# Side-chain swaps in a minibinder against chloramphenicol phosphotransferase

Target, chloramphenicol phosphotransferase from Actinomycetes: MTPVRPAVDTDEPAGGSGGLIIFLNGTSSSGKSSIAAELLRILDEPSFHIPVDAFHAMRTGREIPADRLPAVLHDTWRGYHRAIAGMAAAGNQVVMDHVLSAEWRLRDCLDLFVPQDVVFVGVHCPRAELERRERERGDRPPGLAARQLAQVHAHGLYDIECDTSRADPRRCAARIKDFLADRPTPTAFQRLRTKQNPAI

Starting minibinder, 74 residues: MDDEGKIYPVDGSPPLDLSSISPGARVYPLDYMPSPKDPKKTIYKVLVEWDKDGKFQKRYFFVTALNLRRLRRR

Predicted starting complex, target first:
Amino acid sequence: MTPVRPAVDTDEPAGGSGGLIIFLNGTSSSGKSSIAAELLRILDEPSFHIPVDAFHAMRTGREIPADRLPAVLHDTWRGYHRAIAGMAAAGNQVVMDHVLSAEWRLRDCLDLFVPQDVVFVGVHCPRAELERRERERGDRPPGLAARQLAQVHAHGLYDIECDTSRADPRRCAARIKDFLADRPTPTAFQRLRTKQNPAI
Amino acid sequence: MDDEGKIYPVDGSPPLDLSSISPGARVYPLDYMPSPKDPKKTIYKVLVEWDKDGKFQKRYFFVTALNLRRLRRR
Repeated sequence: MTPVRPAVDTDEPAGGSGGLIIFLNGTSSSGKSSIAAELLRILDEPSFHIPVDAFHAMRTGREIPADRLPAVLHDTWRGYHRAIAGMAAAGNQVVMDHVLSAEWRLRDCLDLFVPQDVVFVGVHCPRAELERRERERGDRPPGLAARQLAQVHAHGLYDIECDTSRADPRRCAARIKDFLADRPTPTAFQRLRTKQNPAI
Repeated sequence: MDDEGKIYPVDGSPPLDLSSISPGARVYPLDYMPSPKDPKKTIYKVLVEWDKDGKFQKRYFFVTALNLRRLRRR
């Protein structure tokens, strides 16, 4: 395989060479699945809702020993990213529903996806409400959900963002649909990929 | 996280006793992270599906490795 680097940075025409990935990123309680369901109802193009949770649910039901589980999860995430890439490469429009709670998962997606074909959507759950709920429980040390929330959005760059504490899922989905009609360039994935590979 | 059989909803709701989850619940490990109390210990995020009084329940929890084993072996 000949190396593709260094590819000359050029102004490529708008539009993708494969199917669009509408990439919903947010914590497990952020409302991504409700937004995804509404998108499938309103989008003009046939779309696939492909949540990372479906991949975890496909895995063997038998107990996986604790010392093996991290590797099994790692390979599940890698397989999920590659399945999404394959669906898009085949021309499918995908509503991807993920939780980027570790930086390497975003990097893997940046390496795999055609950046101009990704609509990167931040689905936020208000931190103050999550922290309030944890504090009201009493004597347990708080922080796991809040830490995951901070981790998931740490990269700080999206094409579009939704706040589900106030958001009707229909309104969020409508905003995403409207955004698809005239997507600005460079996309968030194009910008993030440049940060990942600054020599390019 | 503790050994008392408490499992902690990801959304911050009050913890549940592990014993309140019906036997045969489906348990899907989704993620892992170091424990805030002891970084040498691992906390798992799981999706759990079970029946409660004839109603299907589907919720996300943080659990210790011990409580994950307890959930899966019930």

The binder's first strand runs past target His56, Ala57 and Arg59 toward a hydrophobic patch of Leu69, Pro70, Leu73 and Trp77. Its second and third strands reach target Ser28, Asp53, Leu144 and Gln148, and its helix lies against the target loop around Glu63.

All structures and outcomes here are computed, not measured. Each step is compared with the working design, the best variant up to that point.

## Step 1: Asp2Asn/Lys45Tyr/Leu68Ile

Binder Lys45, in the second strand, hydrogen-bonds to target Ser28 and Gln148. Helix residue Leu68 grazes target Leu69, and loop residue Asp2 has no lasting contact. In the presence of these swaps, predicted binding appears greatly diminished. No reliable bound arrangement emerges, and the starting design stays. Tyrosine may be too large for the polar site at position 45, although its effect is not isolated.

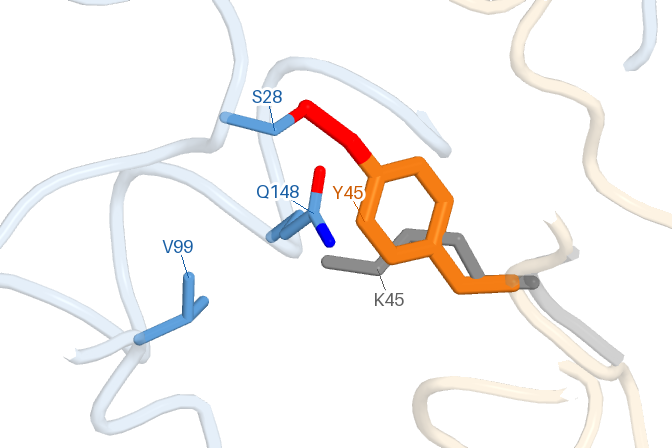
Lys45Tyr near target Ser28, Val99 and Gln148, with the old side chain gray, the new one orange and target residues blue. Each close-up shows one of several predicted models, with close polar atoms joined by dashes; the discussion ignores those that don't recur across predictions.

## Step 2: Tyr60Arg/Ala65Glu

Binder Tyr60, in the third strand, rests against target Ser28 and Asp53 and hydrogen-bonds to the latter. Ala65, in the binder's helix, has no steady partner. For predicted binding, the pair is beneficial, and it is carried forward. Arg60 forms a salt bridge with target Asp53, while Glu65 only brushes target Ala66, so charge pairing is a plausible but unproven cause.

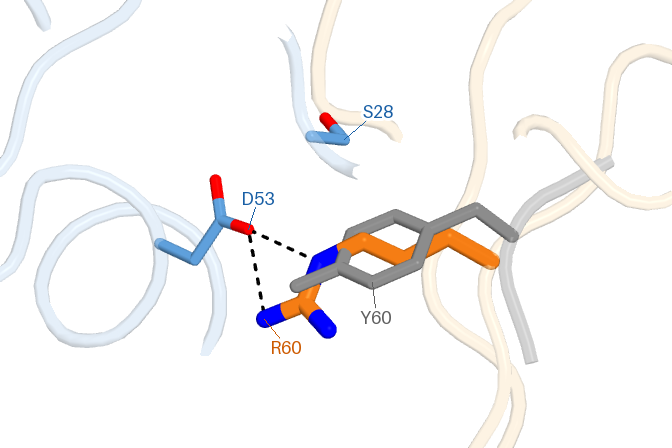
Tyr60Arg beside target Ser28 and Asp53.

## Step 3: Arg60Tyr/Phe62Tyr

Binder Arg60 pairs with target Asp53, and its strand neighbor Phe62 lies on target Leu144. For this variant, we would expect binding to be weaker than the working design's, so it is set aside. Tyr60 hydrogen-bonds to Asp53, while Tyr62 adds contact with target Ala145 and a hydrogen bond to target Gln148. In this background, those gains apparently do not offset the lost salt bridge.

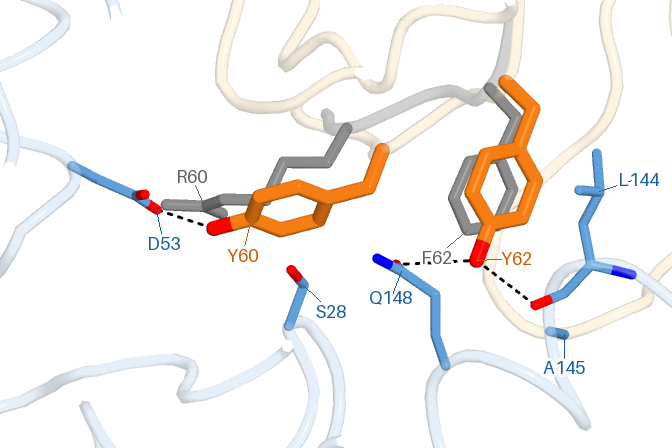
Arg60Tyr/Phe62Tyr with target Ser28, Asp53, Leu144, Ala145 and Gln148.

## Step 4: Asp2Trp/Arg60Tyr

Binder Asp2 has no regular partner, while Arg60 holds its salt bridge to target Asp53. Seemingly, this variant's modelled affinity is lower than that of the working design, which is retained. Trp2 reaches target Pro141 and Leu144, and Tyr60 resumes its earlier contacts. The missing charge pair, shared with step 3, is the likely cost.

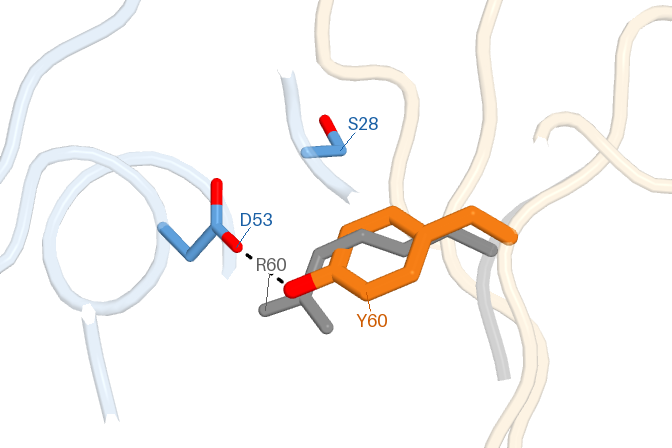
Arg60Tyr beside target Ser28 and Asp53.

## Step 5: Lys6Arg/Arg72Lys

Binder Arg72, in the helix, hydrogen-bonds to the backbone of target Arg62 and leans on target Glu63. Loop residue Lys6 makes no stable contact. With both swaps in place, computed binding is about the same as for the working design, and neither is kept. Arg6 remains unengaged, and Lys72 bonds to the backbone of target Gly61 while still touching Glu63. Either flexible cation seems to serve.

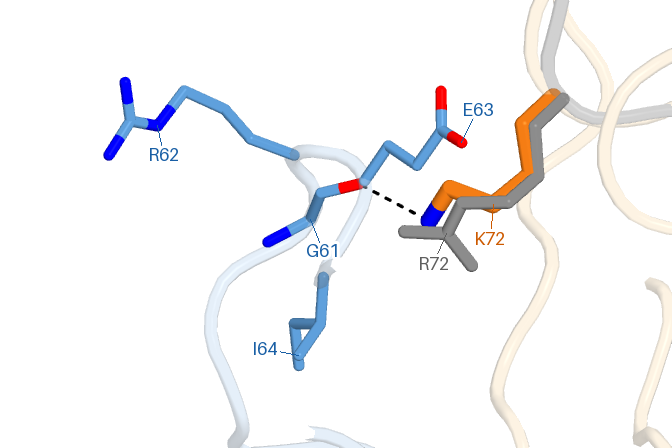
Arg72Lys against target Gly61, Arg62, Glu63 and Ile64.

## Step 6: Pro29Glu/Leu30Tyr/Tyr44Met

This change involves first-strand Pro29 and Leu30, whose backbones hydrogen-bond to target Arg59 and His56, respectively. Leu30 also meets target Asp53, while Pro29 and second-strand Tyr44 touch target Leu69. The predicted outcome for binding is a steep decline, and the swaps are dropped. The binder cannot be placed with confidence, so new contacts are unknown. A charge beside Leu69 or extra bulk at position 30 could unseat the strand.

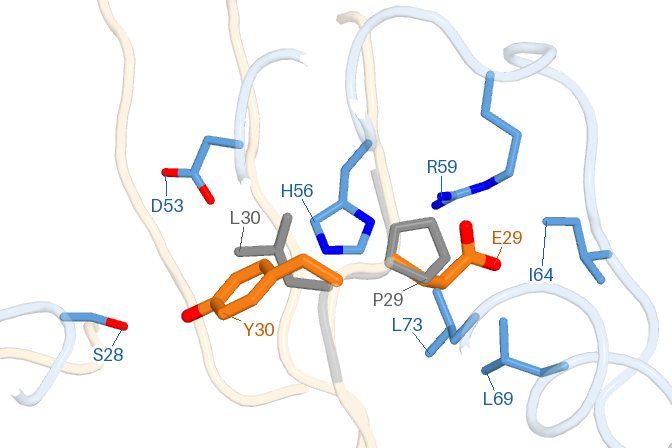
Pro29Glu/Leu30Tyr among target residues including Asp53, His56, Arg59 and Leu69.

## Step 7: Arg72Trp

Binder Arg72 contacts target Glu63 and the backbone of Arg62. In the presence of Arg72Trp, predicted binding appears enhanced, and the swap joins the working design. Trp72 hydrogen-bonds to the backbone of target Gly61 and spreads across target Arg62, Glu63 and Ile64. Lysine makes a similar bond without benefit, so the indole's broad packing surface probably explains the gain.

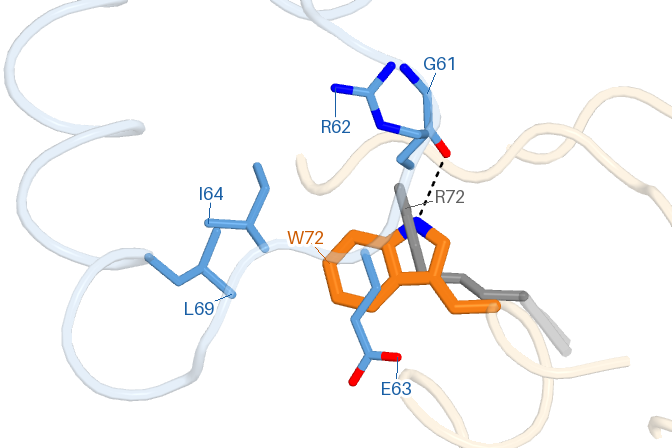
Arg72Trp with target Gly61, Arg62, Glu63, Ile64 and Leu69.

## Step 8: Lys37Tyr

Binder Lys37 sits in a loop without steady target contact. For modelled binding, Lys37Tyr is inconsequential, and it is not adopted. The ring settles on target Pro141 and Pro142, but this contact may be too peripheral to matter.

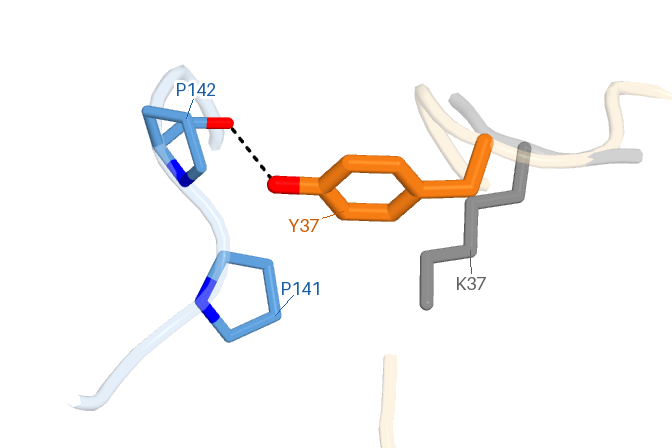
Lys37Tyr beside target Pro141 and Pro142.

## Step 9: Asp31Tyr/Met33Leu

In the binder's first strand, Asp31 touches target Trp77, hydrogen-bonds to Ser101 and forms a salt bridge with Arg105. Binder Met33 rests on target Leu144. We would expect this variant to bind far more weakly than the working design, so it is discarded. Tyr31 meets target Trp77 and Val99 but loses both polar links, while Leu33 touches target Leu144 and Arg147. Removing the carboxylate is the likelier cause.

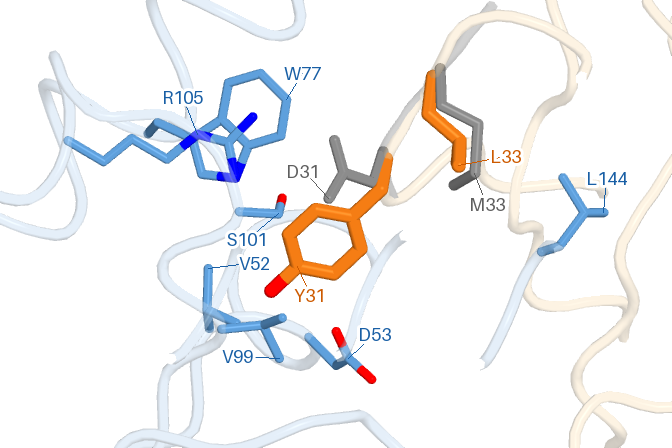
Asp31Tyr/Met33Leu among target residues including Trp77, Val99, Ser101, Arg105 and Leu144.

## Step 10: Tyr28Ile/Arg60Tyr/Phe62Tyr

Binder Tyr28, in the first strand, lies against target His56, Ala57, Thr60 and Gly61. Binder Arg60 pairs with target Asp53, and Phe62 touches target Leu144. The variant's computed affinity is seemingly higher than the working design's, and all three swaps are carried forward.

Ile28 keeps the His56 and Ala57 contacts, Tyr60 hydrogen-bonds to Asp53, and Tyr62 bonds to target Gln148 and the Ala145 backbone. Binder Asp11, Arg26 and Asp31 gain hydrogen bonds to target Arg135, Ala57 and Gln148, respectively, while binder Lys45 and Arg69 lose polar contacts. Because the two tyrosines are unfavorable in step 3, the smaller, strand-favoring isoleucine may let the sheet seat better. However, Trp72 is also new since that comparison.

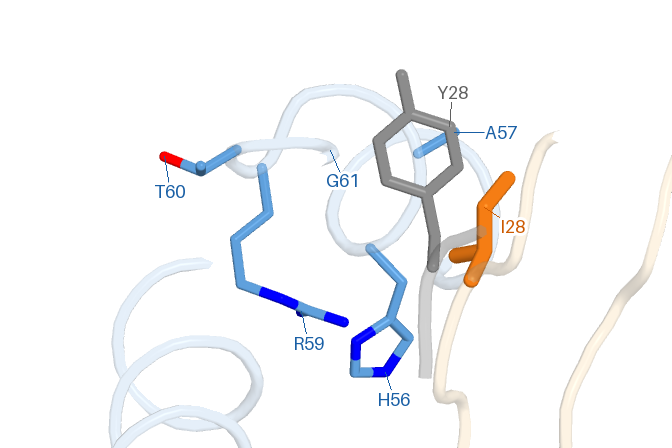
Tyr28Ile with target His56, Ala57, Arg59, Thr60 and Gly61.

## Step 11: Ser13Gly

Binder Ser13, in a loop, skims target Arg135. With Ser13Gly in place, predicted binding is about the same as for the working design, so serine stays. Gly13 makes a backbone hydrogen bond to target Arg140, perhaps offset by greater loop flexibility.

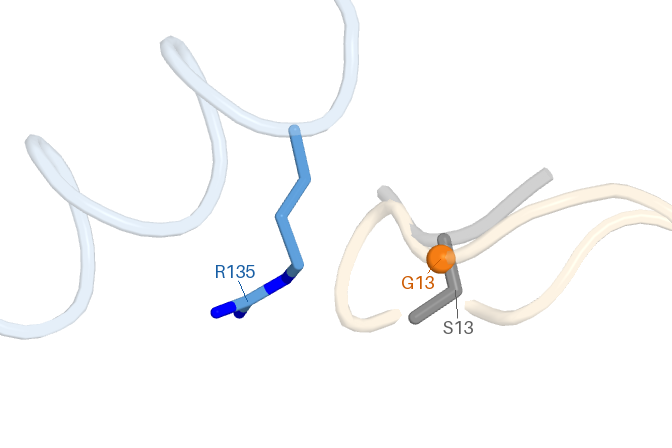
Ser13Gly near target Arg135.

## Step 12: Ile7Leu/Ser13Gly/Thr64Ser

The binder changes at Ser13, which lightly touches target Arg135, and at loop Ile7 and third-strand Thr64, which lack steady partners. The computed outcome for binding is essentially no change, and the working design stands. Leu7 and Ser64 stay unengaged, and Gly13 merely grazes Arg135, suggesting that its bond in step 11 is marginal.

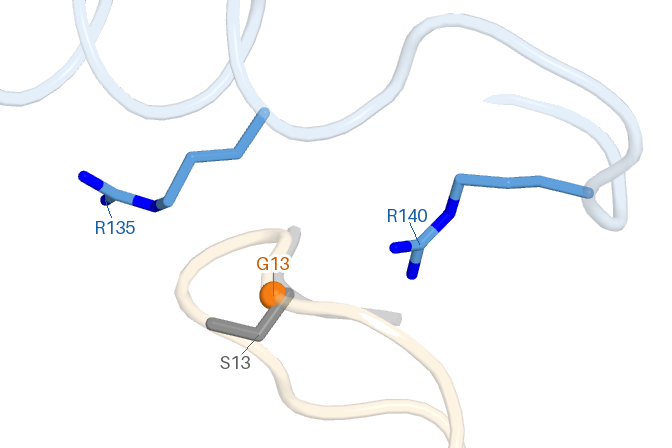
Ser13Gly near target Arg135 and Arg140.

## Step 13: Pro29Ser/Leu30Phe

Alongside their backbone hydrogen bonds, binder Pro29 contacts target Leu69 and Leu73, and Leu30 contacts target Asp53 and His56. In the presence of this pair, modelled binding appears sharply diminished, and it is dropped. Both backbone bonds survive, but Ser29 loses Leu73 and the binder shifts, costing its Asp11, Met33 and Tyr44 some contact. As step 6 also suggests, the fit may depend on proline's rigidity, leucine's smaller size, or both.

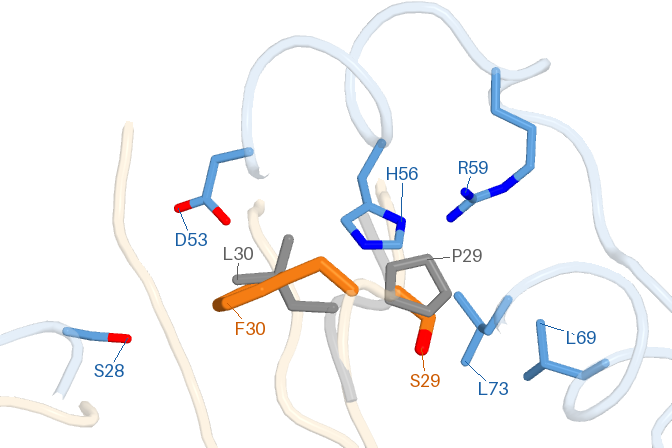
Pro29Ser/Leu30Phe among target residues including Asp53, His56, Arg59, Leu69 and Leu73.

## Step 14: Lys45His

Binder Lys45 now only brushes target Ser28 and Gln148. For predicted binding, Lys45His is inconsequential, and lysine is retained. His45 hydrogen-bonds to Gln148, but binder Tyr60 loses its bond to target Asp53 and binder Pro36 leaves target Pro142. These changes may cancel, and a full positive charge seems unnecessary here.

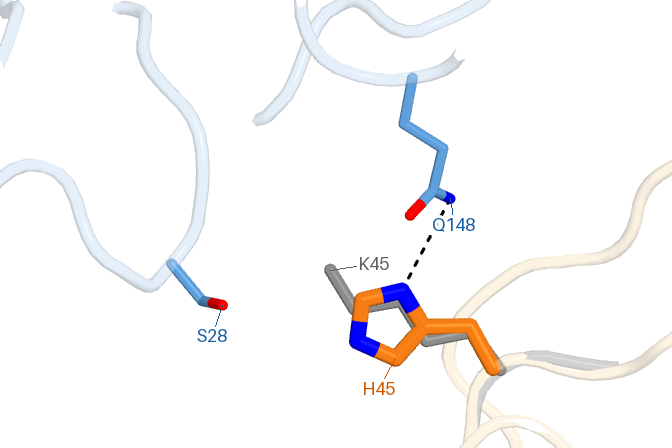
Lys45His beside target Ser28 and Gln148.

## Step 15: Asp11Leu/Asp31Thr/Tyr44Leu

Binder loop residue Asp11 has a backbone bond to target Arg135, Asp31 engages target Trp77, Ser101, Arg105 and Gln148, and Tyr44 covers target Leu69 and Leu73. For this variant, we would expect binding to be far weaker than the working design's, and it is not kept.

Thr31 retains only Trp77, while Leu11 and Leu44 scarcely reach target Arg137 and Leu69, respectively. The binder moves, and new salt bridges from its Lys45 and Arg69 to target Asp53 and Glu63 do not compensate. As in step 9, losing the carboxylate is a likely cause, although reduced packing at position 44 may contribute.

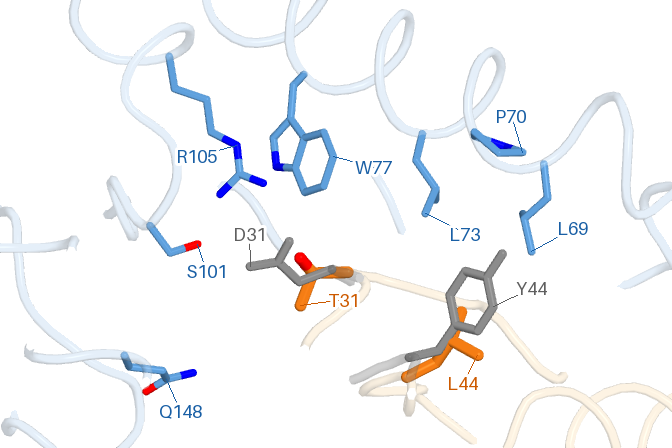
Asp31Thr/Tyr44Leu among target residues including Leu69, Leu73, Trp77, Ser101, Arg105 and Gln148.

## The final design

The best variant overall is that of step 10: MDDEGKIYPVDGSPPLDLSSISPGARVIPLDYMPSPKDPKKTIYKVLVEWDKDGKFQKRYFYVTELNLRRLWRR

It differs from the start by Tyr28Ile/Phe62Tyr/Ala65Glu/Arg72Trp and is predicted to bind far better, with a confidently modelled interface.

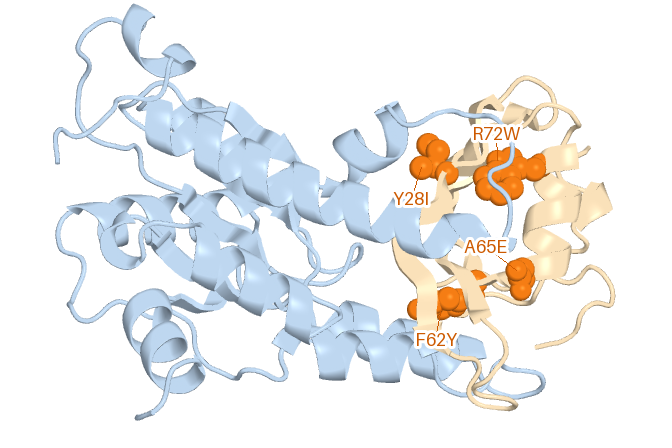
The final complex, with the target pale blue, the binder pale orange and side chains that differ from the start as orange spheres.

## What the target wants from a binder

The predictions favor an interface centered on the binder's first strand. Pro29 and Leu30 combine backbone hydrogen bonds with close packing, Asp31 offers a carboxylate to target Ser101, Arg105 and Gln148, and Tyr32 covers the hydrophobic patch with second-strand Tyr44.

In the binder's helix, they favor tryptophan at position 72, a broad ring that also donates a hydrogen bond and the only gain traced to a single swap. Compact Ile28 is favored as a set with the hydrogen-bonding Tyr60 and Tyr62. With Tyr28 and Arg72 present, arginine at position 60 appears the better partner for target Asp53.

The combinations to avoid are those that remove Asp31 or replace Pro29 while putting an aromatic ring at position 30. Tyrosine at position 45 is also suspect, although histidine is tolerated. Added loop contacts at binder positions 13 and 37 bring no appreciable predicted benefit.